Designing a nanobody against a HicB-like antitoxin

Target, a HicB-like antitoxin domain-containing protein: MTKLRYPVLVSPLLPEDGGGFLATVPDLPGCMSDGETPQDAISNVQDAIESWIEAAHDVGRDISQPSLQAALG

Starting nanobody: DVQLQESGGGSVQAGGSLTLSCTASGLLLYLHPMGWYRQAPGKERELIATISFDGEAYYKDSVQGRFIITRDNTGDNTKSTVTLQMNRLKPEDTAVYYCNTVGQSRSRDTWGQGTRVTVSS

Modelled complex:
């Protein structure tokens, strides 16, 4: 099992958007989740990453490698 | 949270066409990739087409070239209309069709009622 670590961007959501935090994954377009705290958003987005990758496999979509992890490597 | 309503299903003879429609609503929905899934009798639900927020579409091999997914996020950021044009339908396309977001956490698993498509020989 390959454990690729994707960079995650966390940002606050406005109160009119329900508040809390949004986590997005720049290397996986459209992969995102949210949570009440930044920690929750990061945790929830890990499950979203797995689901995104599974869907990409199902429809033959290319999967980008994690960019920051490779660059720092 | 996300609300989903599929429509447009029906019975058609092999070789025919149908257009499915999905109205979806939810917070930040316009940013989520959307997709069509189908579940044939006795089988698991399978993803057959996806469309990103910018309109890029991807298809499972079994429907590539016959199905066209499109998306309209016009107006409201909380609503999306997703369409599946199905052409050259085959009996093996018989299933209940569902739309949903793609690549979302499983703890938020919400599904609409689906729309039934029956393709007869």

The site combines a target strand (M32, S33, D34) with a helix whose acidic stretch (D47, E50, E54) leads to nonpolar A55 and V59. At the start, the binder's CDR1 loop lies against target D17, L22, G30 and M32. CDR2 and the framework cover target A55, V59 and R61, while CDR3 makes polar contacts with target D34, D47, S51 and E54.

All structures and binding effects here are model predictions, and experiments might show something different. Each round makes substitutions in the parent sequence, the best design so far. Numbering is sequential along each chain rather than by an antibody scheme, and residues are the binder's unless marked as the target's.

Round 1. What happens with P33I, Y58I, S107Y and R108M?

Prediction: The variant comes out behind. In the parent sequence, P33 rests on target G30, Y58 covers target V59 and R61, and R108 forms a salt bridge with target D34. Methionine cannot keep that charge pair, but the variant has no reliable modelled placement, so the cause stays open.

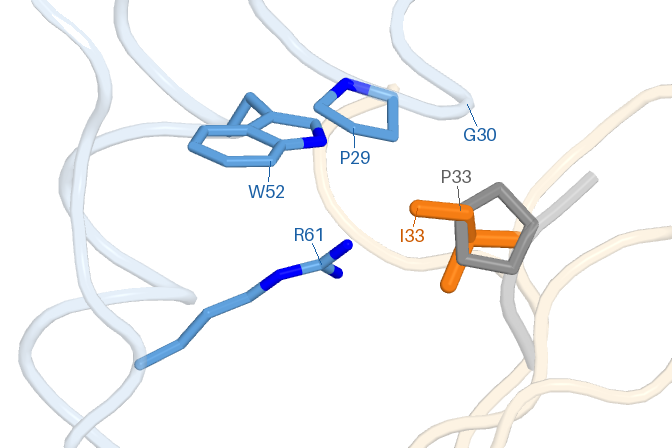
P33I near target P29, G30, W52 and R61, with the old side chain gray, the new one orange and target residues blue. Only one of the repeated predictions is pictured each time, with dashes for its possible hydrogen bonds; the text follows the consensus of the predictions, so the two can differ.

Round 2. How do H32L, Y58F and S105P fare?

Prediction: Computed affinity is about unchanged, and the parent sequence stays. L32 and F58 keep their predecessors' contacts. P105 gives up serine's hydrogen bond to target D47 but adds packing on target A48. Elsewhere, Q104 and R106 lose backbone hydrogen bonds and L28 leaves target L22, with no evident net cost.

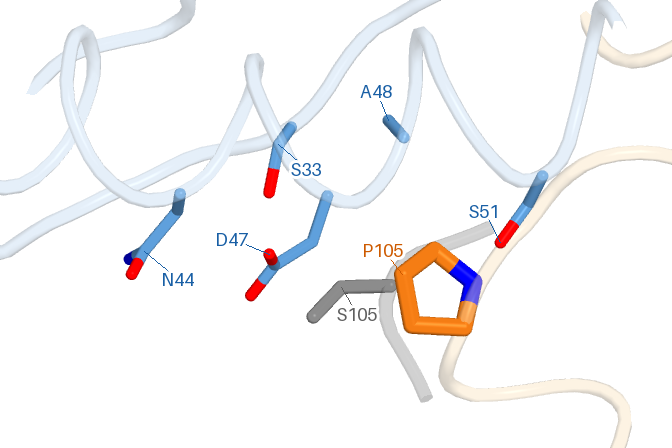
S105P among target S33, N44, D47, A48 and S51.

Round 3. What do L31P, Y58F, Y59F and Q104E do?

Prediction: Predicted affinity is lower. Originally L31 touches target M32 and Q104 has a backbone hydrogen bond to target S51; the variant's contacts are too uncertain to describe. Proline may distort CDR1, or glutamate may be repelled by the acidic helix.

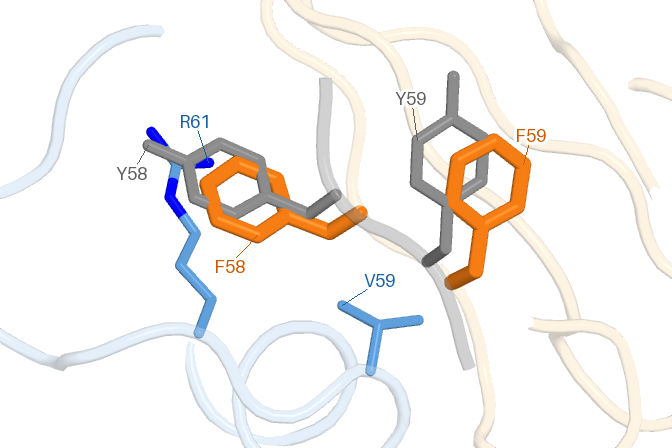
Y58F and Y59F beside target V59 and R61.

Round 4. What follows from Y59S, G103R and R106G?

Prediction: This is a large predicted loss, with no dependable bound structure. Glycine removes the side chain through which R106 pairs with target D47 and E54. Arginine at 103 also adds bulk where glycine grazes target A48, S51 and W52. Either could be costly.

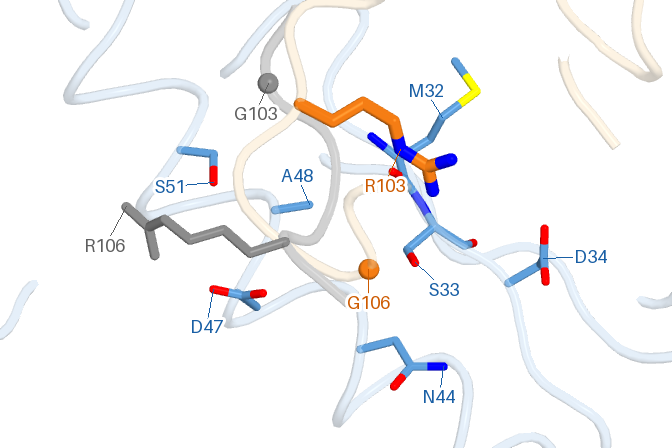
R106G and G103R laid onto the parent sequence's pose, near target M32, D34, D47 and S51.

Round 5. How does the design respond to H32L, P33N, R108Y and D109R?

Prediction: It comes out ahead, and all four substitutions enter the parent sequence. N33 keeps the contact with target G30 and adds a hydrogen bond to the backbone of target P29, which proline cannot donate. Y108 trades the salt bridge with target D34 for packing and a hydrogen bond at target N44. L32 stays on target M32, and R109 brushes target S51. Replacing a negative charge near an acidic helix may also help, but no substitution can be credited alone.

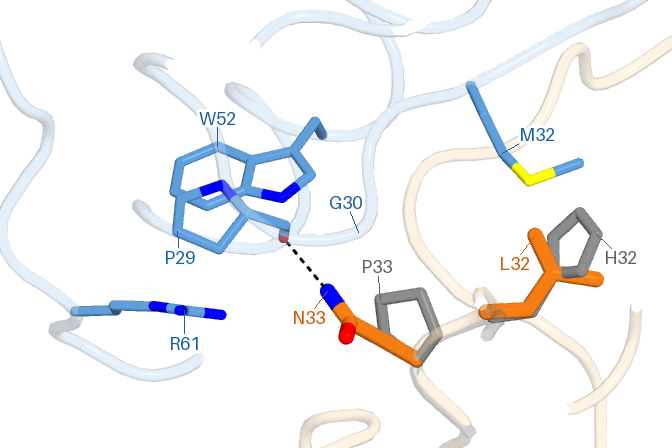
P33N and H32L near target P29, G30 and M32.

Round 6. What is the effect of L28F, Y58F, V102I and S105P?

Prediction: The predicted effect is positive, and all four are carried forward. I102 rests on target A55, which valine hardly reaches. F28 lies against target L13 and L22, and P105 exchanges target D47 for target S33, N44 and A48. Y108 moves its hydrogen bond to target D34, and R109 gains one to target S51. Closer nonpolar packing is a plausible cause, though Y58F and S105P also appear in the neutral round 2.

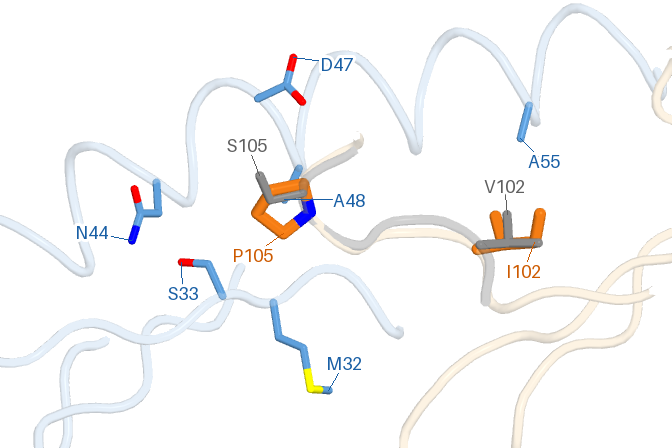
S105P and V102I with target S33, N44, A48 and A55.

Round 7. What about L32Y and P105M?

Prediction: The pair is computed to be unfavorable. Y32 still touches target M32, but M105 leaves target S33 and A48 to lie on target N44 and D47. Hydrogen bonds from Q104 to target S51 and from Y108 to the backbone of target D34 disappear, suggesting that the longer side chain unseats CDR3.

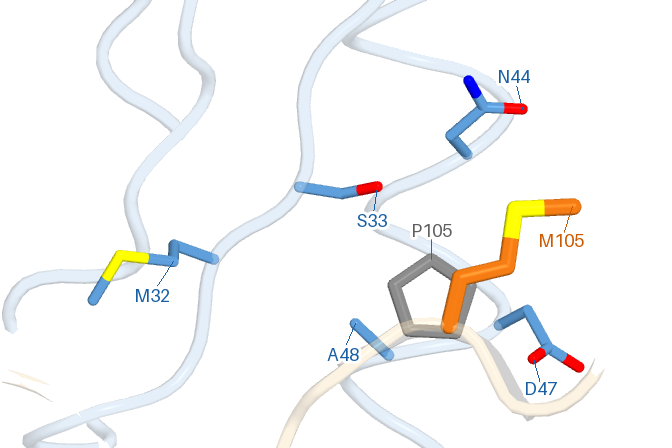
P105M near target S33, N44, D47 and A48.

Round 8. Where do N33W, Y59A, G103R and P105D lead?

Prediction: Predicted affinity is much lower. R103 gains a salt bridge with target D34 but loses glycine's backbone pairing with target M32, and D105 puts a negative charge near that same aspartate. W33 swaps the bond to target P29 for one to target G30 and reaches target W52. The whole binder shifts, taking L27 and F28 off their partners, so the new contacts seem not to repay the lost fit.

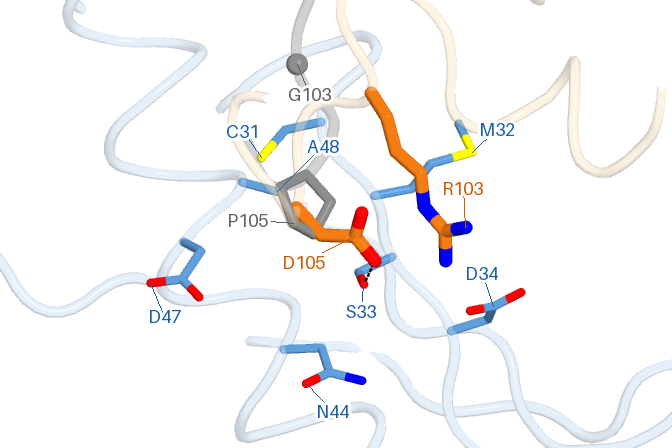
P105D and G103R near target M32, S33, D34 and N44.

Round 9. What changes with Q104G and P105S?

Prediction: The computed result is about level, so neither is kept. G104 loses the backbone hydrogen bond to target S51, while S105 holds on to target S33 and N44 and pairs its backbone with target M32. R109 gains a salt bridge with target D47, but I102 leaves target A55. These and other exchanges appear to cancel.

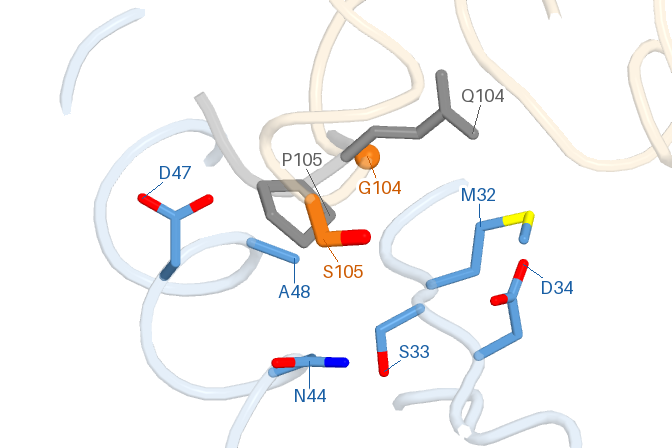
P105S and Q104G beside target M32, S33, N44 and D47.

Round 10. How do F58Q, Y59F, S107T and Y108F compare with the parent sequence?

Prediction: They come out behind. Lacking a hydroxyl, F108 loses tyrosine's hydrogen bonds to the side chain and backbone of target D34 and settles on target N44. Q58 keeps target V59 but loses the ring's contact with target R61. Positions 59 and 107 remain peripheral, making the other two likelier causes.

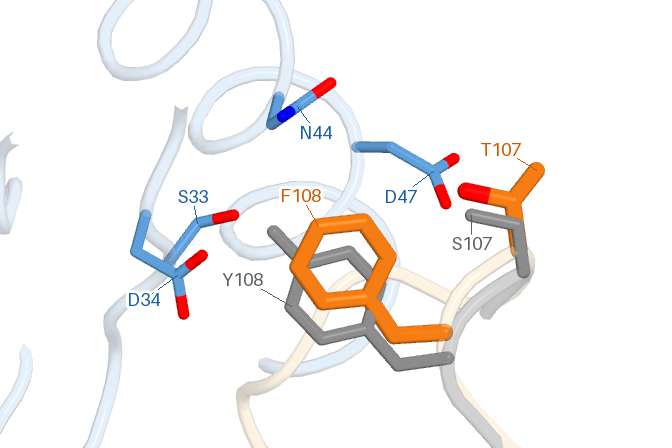
Y108F and S107T with target S33, D34, N44 and D47.

Round 11. What results from L27Y, I102N and Y108F?

Prediction: The predicted effect is negative. F108 again forfeits the hydrogen bonds to target D34. Y27 still meets target D17 and N102 still meets target A55, although a polar amide probably suits that methyl group less well than isoleucine does.

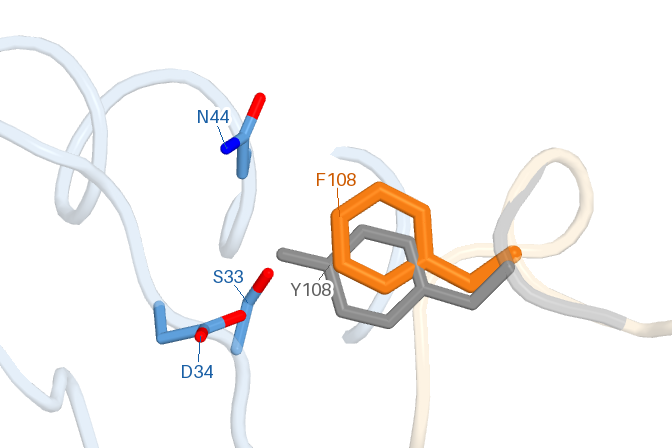
Y108F near target S33, D34 and N44.

Round 12. What do L29I and F53S bring?

Prediction: They bring a predicted gain, and both join the parent sequence. Position 29 has no lasting target contact before or after, and S53 gives up phenylalanine's packing on target P29 and G30. The contacts do not explain this result.

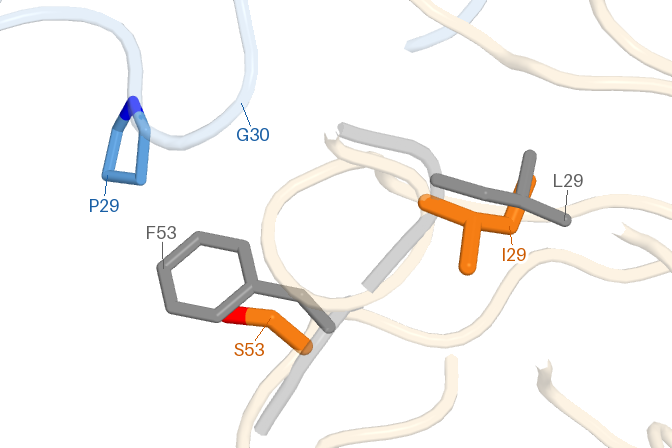
F53S and L29I with target P29 and G30.

Round 13. What happens with L27Y and I102Y?

Prediction: The result is a predicted loss. Both tyrosines keep the old packing. Y27 adds a hydrogen bond to target D17, while Y102 touches target W52 and bonds to target R61. The contacts alone do not account for the loss; crowding or the cost of stripping water from polar groups might.

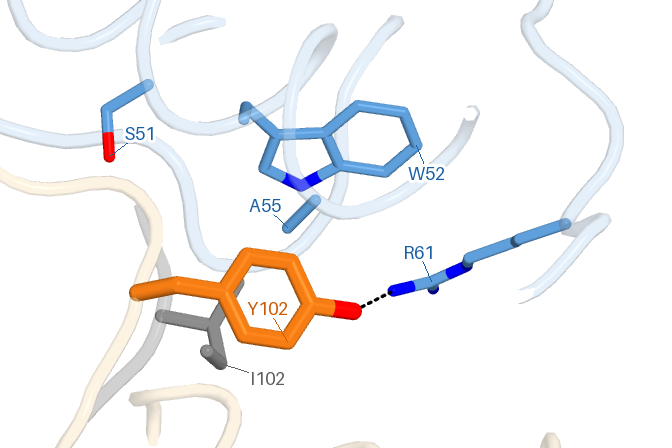
I102Y among target S51, W52, A55 and R61.

Round 14. How do L32V, N33D, Y59R and R109P fare?

Prediction: The set is computed to be strongly unfavorable. D33 gains bonds to target W52 and R61, but cannot donate asparagine's hydrogen bond to the backbone of target P29. P109 loses a light touch on target S51 and may bend CDR3, since P105 leaves target S33 and N44 and R106 loses its backbone bond to target D47.

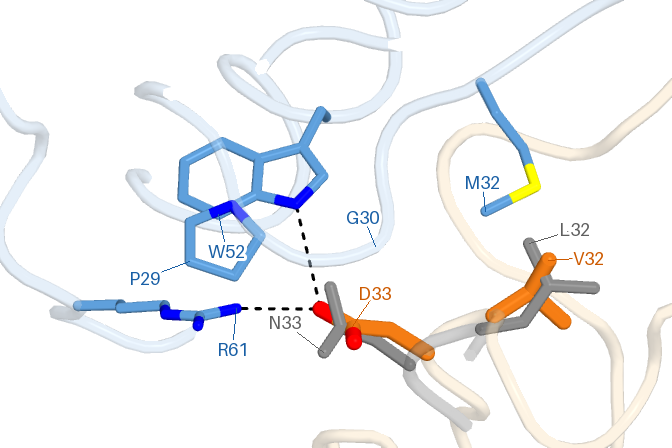
N33D and L32V near target P29, M32, W52 and R61.

Round 15. What is the effect of L27I, Y59A, P105L and R106K?

Prediction: The variant falls far behind. R106 holds target D47 by packing, a backbone hydrogen bond and a salt bridge, and also pairs with target E50. Lysine instead meets target S51 and E54. L105 leaves target S33 and A48, as methionine does in round 7. Charge alone may not replace arginine's broad bonding group, though leucine could be what displaces the loop.

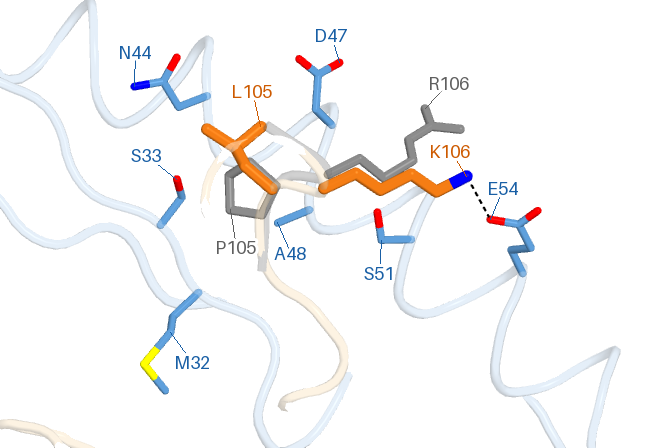
P105L and R106K near target N44, D47, S51 and E54.

Round 16. What follows from M34L, A57G and F58W?

Prediction: Predicted affinity is higher, and all three pass into the parent sequence. W58 covers target V59 and R61 as phenylalanine does, and N33 gains a hydrogen bond to target R61. The broader ring may fit this surface better, but L34 and G57, which stay clear of the target, could contribute indirectly.

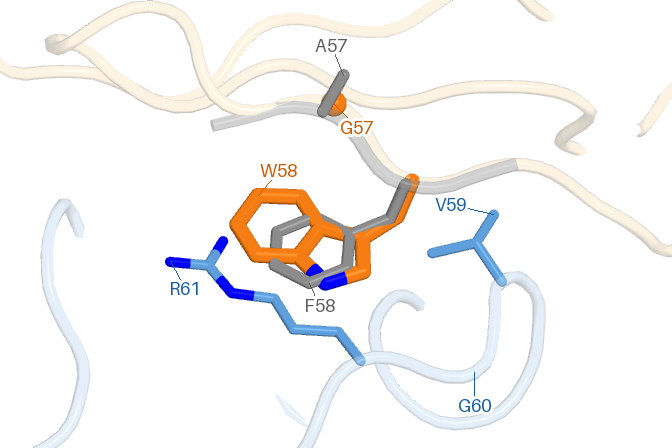
F58W and A57G beside target V59, G60 and R61.

Round 17. What do P105F, Y108W and R109H do?

Prediction: They are computed to be unfavorable. F105 only grazes target A48, W108 loses the hydrogen bonds to target D34, and H109 loses the one to target S51. Q104 and R106 shed their backbone bonds too, as if the bulky rings lift CDR3 away.

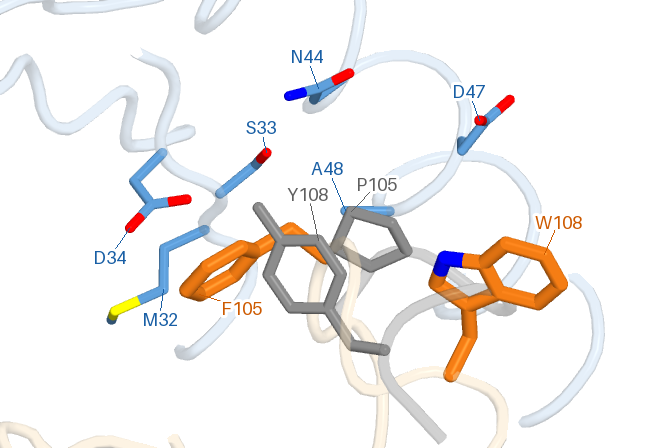
P105F and Y108W with target S33, D34, N44 and A48.

Round 18. How does the design respond to L32H and P105I?

Prediction: It suffers a large predicted loss. H32 still contacts target M32, but I105 abandons proline's three partners for target D47, and Q104 and R106 again lose their backbone bonds. A branched side chain probably fits poorly here, although histidine's share is unknown.

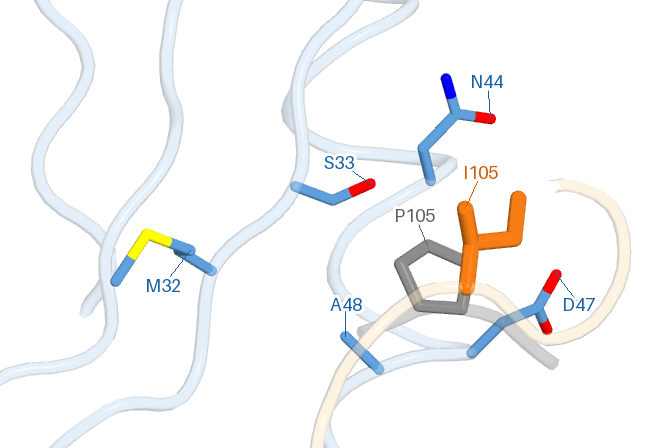
P105I near target S33, N44, D47 and A48.

The best design overall comes from round 16, with a confidently modelled interface and predicted affinity far above the start. It carries L28F, L29I, H32L, P33N, M34L, F53S, A57G, Y58W, V102I, S105P, R108Y and D109R.

Final nanobody: DVQLQESGGGSVQAGGSLTLSCTASGLFIYLLNLGWYRQAPGKERELIATISSDGEGWYKDSVQGRFIITRDNTGDNTKSTVTLQMNRLKPEDTAVYYCNTIGQPRSYRTWGQGTRVTVSS

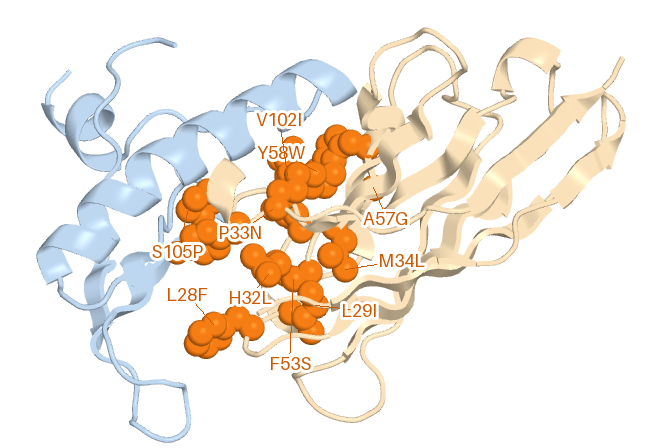
The final complex, with the target pale blue, the binder pale orange and side chains that differ from the start as orange spheres.

The predictions favor a CDR3 seated closely against the target's strand and acidic helix, although grouped substitutions make each preference an inference. That means glycine at 103 for backbone pairing with target M32, and a compact residue at 105, proline or serine, against target S33 and N44. Arginine at 106 engages target D47, E50 and E54, tyrosine at 108 offers its hydroxyl to target D34, and Q104 and R109 bond to target S51.

Around this loop, they favor nonpolar packing: F28 on target L13, L22 and M32, L32 on target M32, I102 and framework L47 on target A55, and an aromatic ring at 58 over target V59 and R61. Asparagine at 33 supplies bonds to target P29 and R61. They disfavor bulk at 103 or 105, negative charge in CDR3, replacing R106 or Y108, and asparagine or tyrosine at 102. Extra contacts alone do not ensure a predicted gain, especially when they cost CDR3 its backbone hydrogen bonds.